# Nanobody design against a ParE-like toxin

The target is a type II bacterial toxin-antitoxin system ParE-like toxin domain-containing protein from Petrotogaceae.

Target sequence: MGEFSSKTIKELISLINEETSSNSLKLFKNDVKKLKDRNLLLKIFSAVREIKIDYSVGDLKTGDLCGVRTVKINYNNVAYRIAYYVDKPILDSEKVNIMFIHVGSRGNFYKELRDYFRNQKSILKYINNKAI

Starting nanobody, numbered sequentially along the chain: QVQLQESGGGLVQAGGSLRLSCAASGNIFSNRDMGWYRQAPGKEREFVAAIIGPRITLYADSVKGRFTISRDNAKNTVYLQMNSLKPEDTAVYYCASGMGLYWGQGTQVTVSS

All structures and outcomes here are model predictions, not experimental measurements.

## 1. I28L

The first variant changes binder Ile28, a CDR1 residue that grazes target Ile53. Against the parent sequence, I28L likely loses heavily on binding. The model cannot place it on the target with confidence, and so faint an original contact does not explain the loss. Ile28 stays.

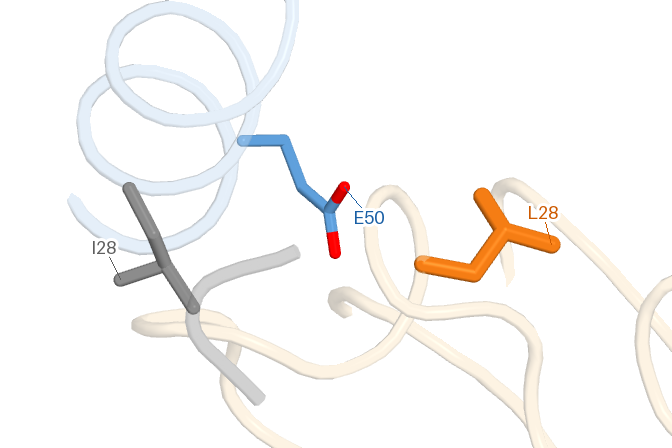
I28L near target Glu50, with the old side chain gray, the new one orange and target residues blue. Only one of the repeated predictions is pictured each time, with dashes for its possible hydrogen bonds; the text counts only contacts that most of the models share.

## 2. N31L/D33I

In CDR1, Asn31 brushes target Arg49 and Ile53, while Asp33 forms a salt bridge with Arg49 and both hydrogen-bonds to and packs against target Ser46. Flagging N31L/D33I: probably far looser than the parent sequence. No reliable pose emerges. Isoleucine can supply neither of the aspartate's polar interactions, a plausible cause, though this pair does not separate the changes. Both are dropped.

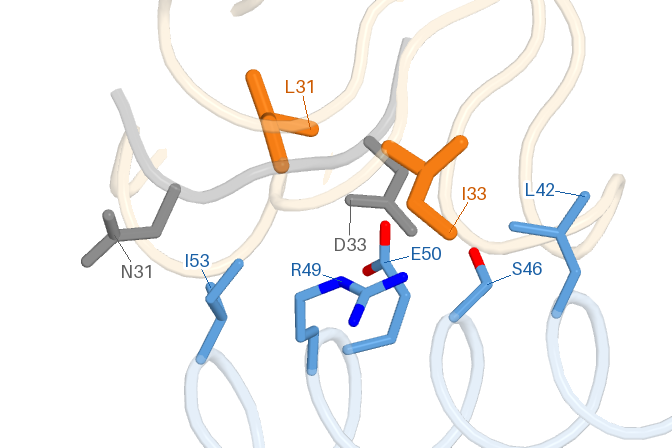
N31L/D33I with target Ser46, Arg49 and Ile53.

## 3. Y59L

Binder Tyr59, in CDR2, only skims target Gly2. Y59L is predicted to improve affinity for the target. Leucine makes the same marginal contact, so the interface offers no clear reason for the gain. This variant becomes the parent sequence.

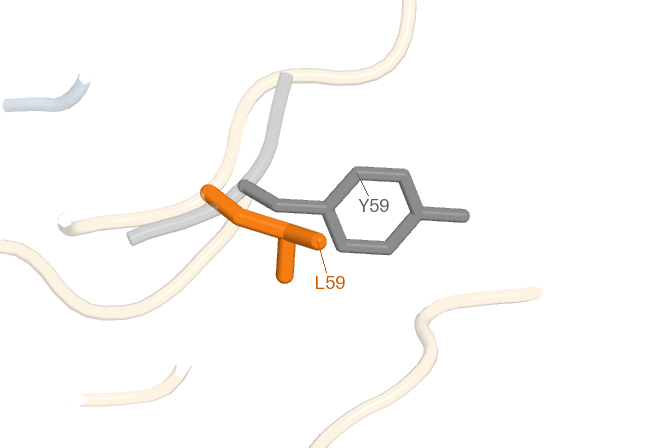
Y59L, with no target residue close enough to be drawn.

## 4. N27E

Asn27 in CDR1 has no stable contact with the target. With N27E, predicted binding suffers. Glutamate finds no steady partner either. Elsewhere, binder Leu58 gains packing against target Leu42, and binder Met99 a backbone hydrogen bond to target Lys43, neither of which explains a loss. Asn27 is retained.

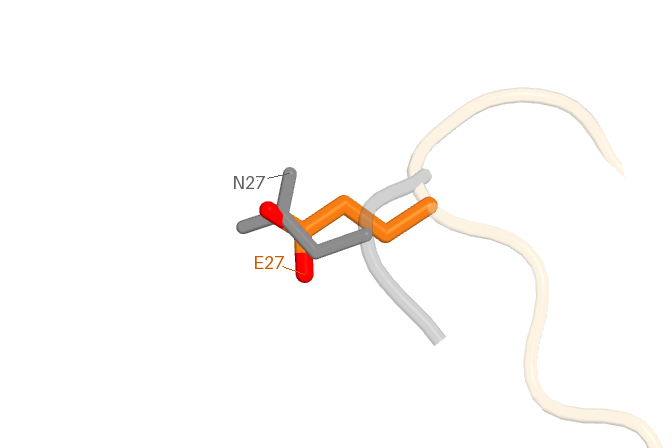
N27E, with no target residue within drawing range.

## 5. D33I

Here binder Asp33 changes alone. In the parent sequence it packs against target Ser46 and Arg49, hydrogen-bonding to the serine and pairing with the arginine's charge. Adding D33I to the binder should make binding much weaker. Again there is no dependable pose. This change can therefore account for variant 2 without N31L, probably because a hydrocarbon side chain leaves those polar target groups unpartnered. Asp33 stays.

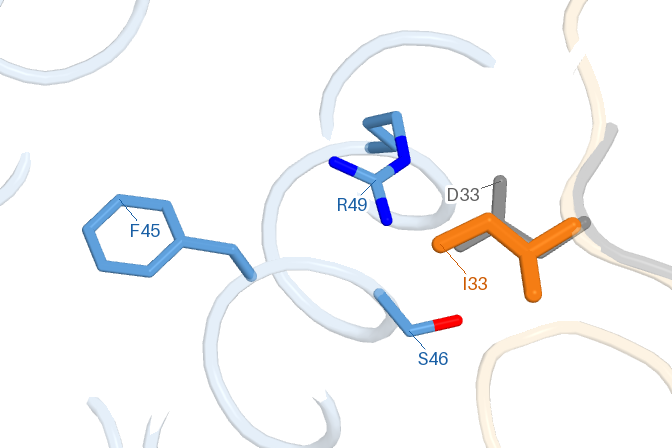
D33I with target Phe45, Ser46 and Arg49.

## 6. I28K/I56N

Binder Ile28 lightly touches target Ile53, and Ile56 in CDR2 packs against target Glu11. Against the parent sequence, I28K/I56N likely wins on binding.

The pose shifts. Binder Lys28 and Asn31 now pack against target Ile53, binder Asn56 and Ile52 meet target Phe4, and framework Glu44 hydrogen-bonds to target Asn77. The binder gives up packing of its Phe47 against target Met1 and its Ile52 against target Leu42, along with the backbone hydrogen bond from its Gly98 to target Glu50. Lysine's long aliphatic stem can cover a hydrophobic neighbor while its charge stays in water, which may suit this site. Neither change can be credited alone, and both are carried forward.

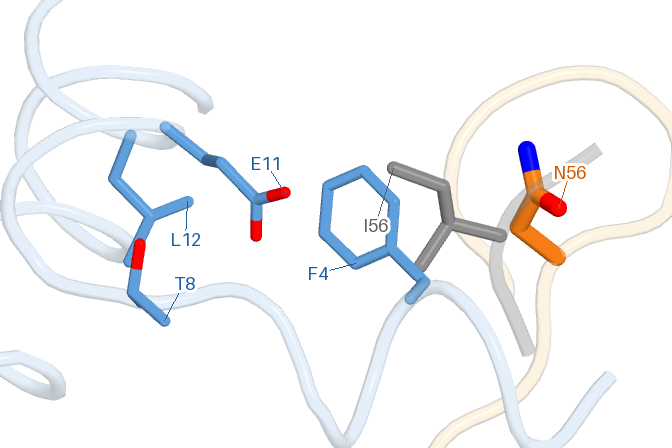
I56N with target Phe4, Thr8, Glu11 and Leu12.

## 7. R32H/T57A

Arg32 in CDR1 forms a salt bridge with target Glu50 and lies against target Ile53, while Thr57 in CDR2 grazes target Met1. Flagging R32H/T57A: probably much looser than the parent sequence. The model settles on no convincing pose. Histidine is shorter than arginine and mostly uncharged, so a lost salt bridge is the likelier cause, although T57A may contribute. Neither is kept.

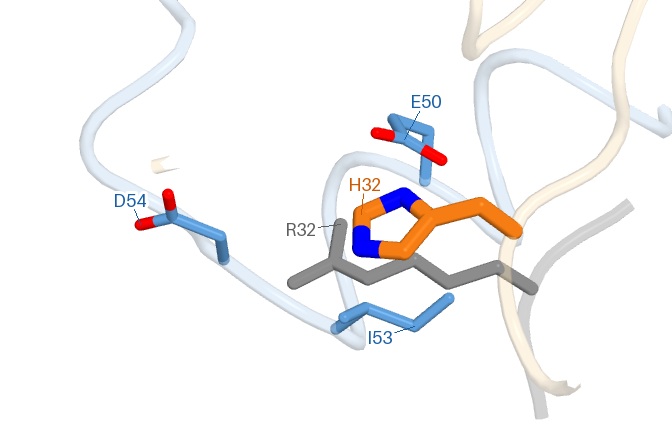
R32H with target Glu50, Ile53 and Asp54.

## 8. N31A/I52L

Binder Asn31 rests against target Ile53, and Ile52 in CDR2 against target Phe4. N31A/I52L is predicted to weaken affinity for the target. Both new residues keep the same partners, so the contacts leave the decline unexplained. A smaller side chain at 31 or different branching at 52 might fit less closely. The parent sequence stands.

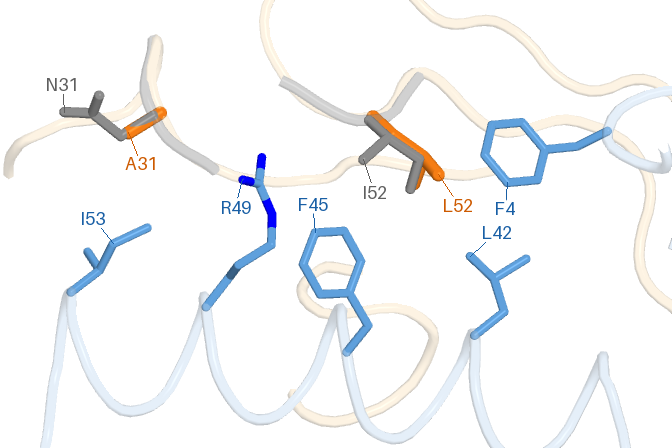
N31A/I52L with target Phe4, Leu42, Arg49 and Ile53.

## 9. N31K/G53A

Binder Asn31 packs against target Ile53, and Gly53 in CDR2 just reaches target Arg49. With N31K/G53A, modelled binding improves.

Binder Ala53 makes a backbone hydrogen bond to target Arg49, while Lys31 only brushes that arginine and target Ile53. Binder Asp33 stops packing against Arg49 but keeps its salt bridge, and binder Glu44 loses its hydrogen bond to target Asn77. Alanine restricts the backbone more than glycine and may hold CDR2 in position for the new bond, though its effect is not isolated. Both changes join the parent sequence.

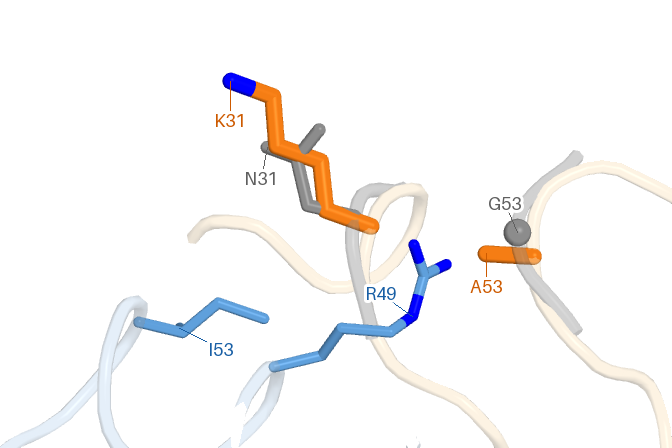
N31K/G53A with target Arg49 and Ile53.

## 10. R32E/D33Y

Binder Arg32 pairs with target Glu50 and packs against target Ile53, while binder Asp33 engages target Ser46 and Arg49. Adding R32E/D33Y should make binding far weaker. No trustworthy pose is found. Glutamate would face the like charge of Glu50, and bulky, neutral tyrosine cannot form a salt bridge with Arg49. Either could be responsible, and both are discarded.

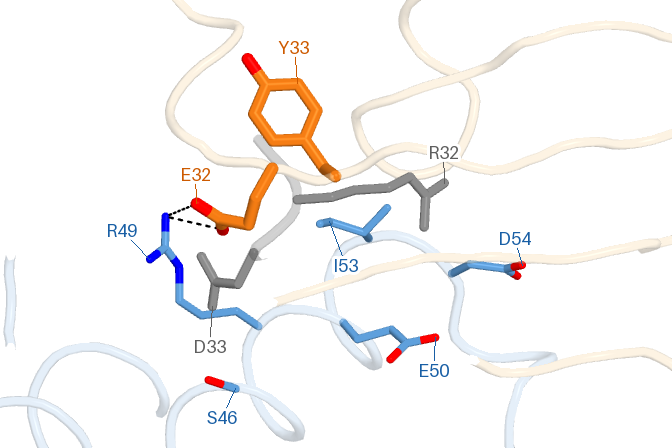
R32E/D33Y with target Ser46, Arg49, Glu50 and Ile53.

## 11. L58F/Y102W

Leu58 in CDR2 packs against target Ser5. Tyr102 in CDR3 lies against target Glu50 and Val57 and hydrogen-bonds to target Asp54. Against the parent sequence, L58F/Y102W likely loses on binding.

The pose moves, bringing binder Phe58 onto target Thr8, Ile9 and Leu12. Trp102 keeps the tyrosine's packing but, lacking its hydroxyl, not the bond to Asp54. Binder Gln1 also loses its backbone hydrogen bond to Asp54, and binder Leu101 leaves Val57. These losses may outweigh the additional contacts made by binder Lys31, Asp33 and Glu44. Neither change is adopted.

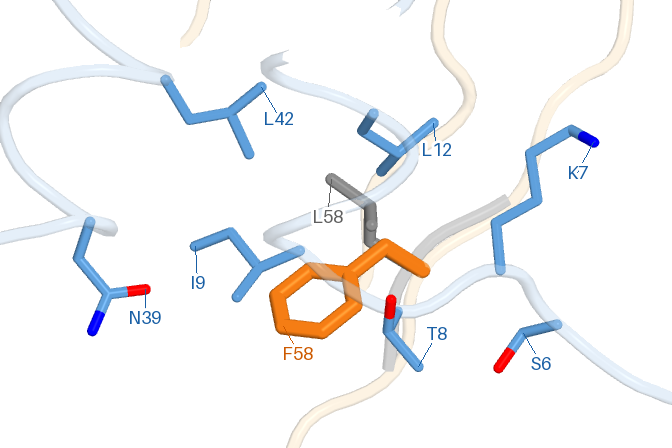
L58F with target Thr8, Ile9 and Leu12.

## 12. R32H/N56H

Binder Arg32 contacts target Glu50 and Ile53, and binder Asn56 sits against target Phe4. Flagging R32H/N56H: probably far looser than the parent sequence.

His32 still packs against both partners, but a hydrogen bond replaces the salt bridge to Glu50. His56 meets target Lys7 and Leu12 instead of Phe4. Binder Lys31 gains packing on target Ile53, while binder Tyr102 loses its bond to target Asp54. Together with variant 7, this suggests that position 32 needs a full positive charge, though R32H is never tested alone. The pair is dropped.

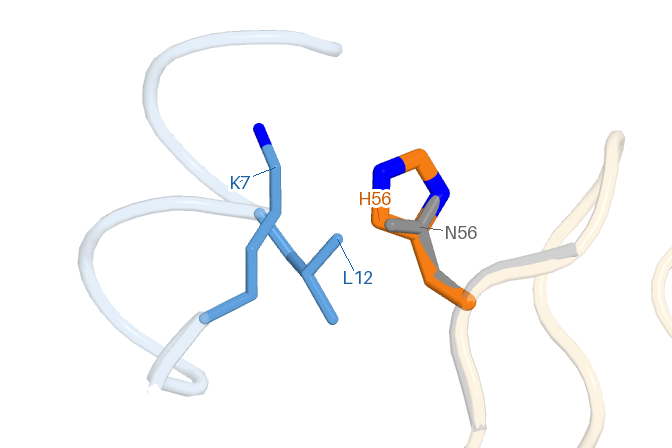
N56H with target Lys7 and Leu12.

## 13. D33E/T57V

Binder Asp33 bonds with target Ser46 and Arg49, while binder Thr57 now has no lasting target contact. D33E/T57V is predicted to weaken affinity sharply. The model gives no credible pose. Glutamate preserves the charge but adds a methylene, so the site may demand aspartate's exact reach. An effect of T57V on the loop cannot be excluded. The parent sequence is unchanged.

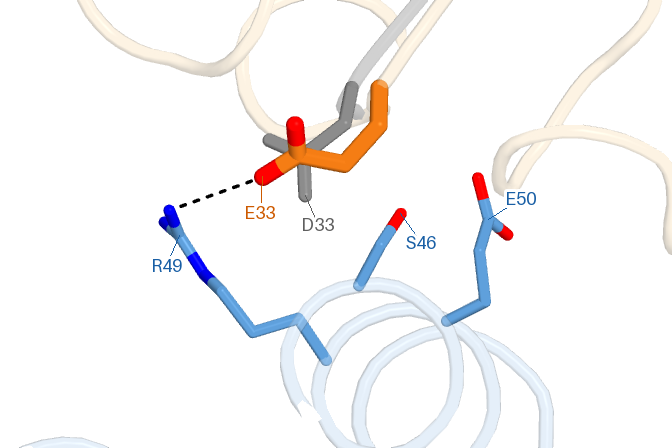
D33E with target Ser46, Arg49 and Glu50.

## 14. G98M

Gly98 in CDR3 lightly touches target Lys43, Ser46, Ala47 and Glu50. With G98M, predicted binding suffers badly.

Met98 packs against target Leu42 and Ser46, while binder Met99 loses Leu42 and gains target Ala47. Binder Lys31 and Asp33 add some packing, but the hydrogen bonds from binder Ser97 to target Glu50 and from binder Gln1 to target Asp54 disappear. Glycine probably lets CDR3 lie close to the helix, where a long side chain displaces its neighbors. Gly98 stays.

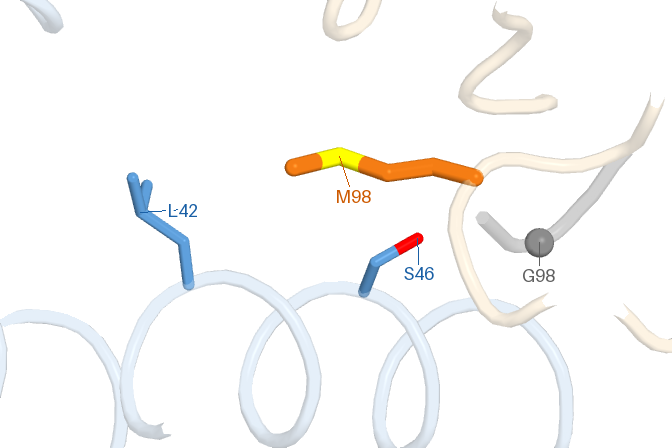
G98M with target Leu42 and Ser46.

## 15. D33I/I52A

Binder Asp33 holds target Ser46 and Arg49, and binder Ile52 packs against target Phe4 and Leu42. Adding D33I/I52A should make binding much weaker.

In a shifted pose, Ile33 merely packs against Arg49, and Ala52 makes no stable contact. Binder Lys31 and Gly98 gain backbone hydrogen bonds to target Arg49 and Glu50, respectively. However, binder Ala53 and Tyr102 lose their hydrogen bonds, and binder Leu101 leaves target Val57. D33I is already damaging alone, so any further cost of I52A is uncertain. Neither is kept.

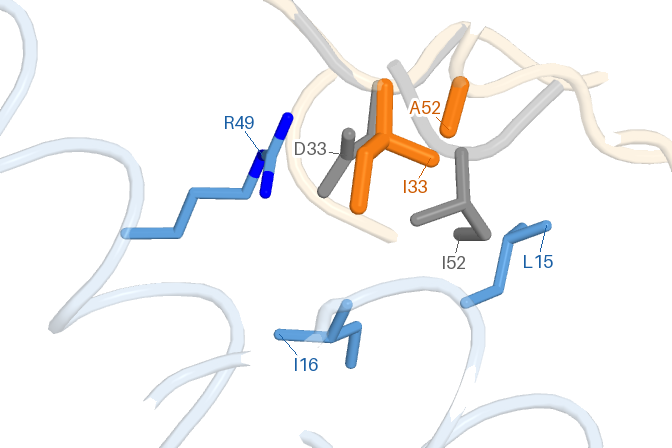
D33I/I52A with target Leu15, Ile16 and Arg49.

## The resulting design

The best design is variant 9, which carries I28K/N31K/G53A/I56N/Y59L. It has a confidently modelled interface and is predicted to bind far better than the starting nanobody.

Final sequence: QVQLQESGGGLVQAGGSLRLSCAASGNKFSKRDMGWYRQAPGKEREFVAAIIAPRNTLLADSVKGRFTISRDNAKNTVYLQMNSLKPEDTAVYYCASGMGLYWGQGTQVTVSS

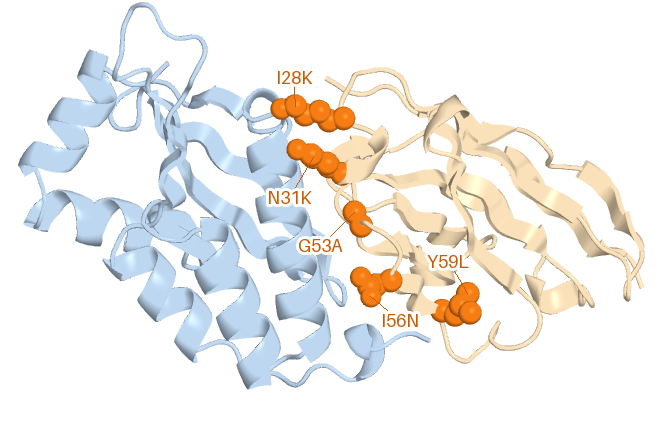
The final complex, with the target pale blue, the binder pale orange and side chains that differ from the start as orange spheres.

## What the target wants from a binder

The predictions favor complementary charges along the target helix bearing Ser46, Arg49 and Glu50. Binder position 33 wants a short acid for Ser46 and Arg49, and position 32 a long, positive side chain for Glu50. Every variant altering either is predicted to bind far worse, although only D33I is tested alone.

In CDR3, the models favor glycine at 98, with Ser97 hydrogen-bonding to target Glu50. Binder Met99 covers target Leu42, Lys43 and Ser46, and binder Leu101 covers target Ala47, Glu50, Val57 and Val71. Binder Tyr102 combines packing with a hydrogen bond to target Asp54.

In CDR2, the favored design sets hydrophobic Ile52 against target Phe4 and Leu42, and the backbone of Ala53 against target Arg49. Predicted gains come from changes at the interface margins: Lys28 with Asn56, Lys31 with Ala53, and, for unclear reasons, Leu59.

The predictions argue against disturbing the charges at binder positions 32 and 33, adding bulk at 98, or enlarging 58 and 102 together. Extra packing does not appear to repay the loss of well-placed salt bridges and hydrogen bonds.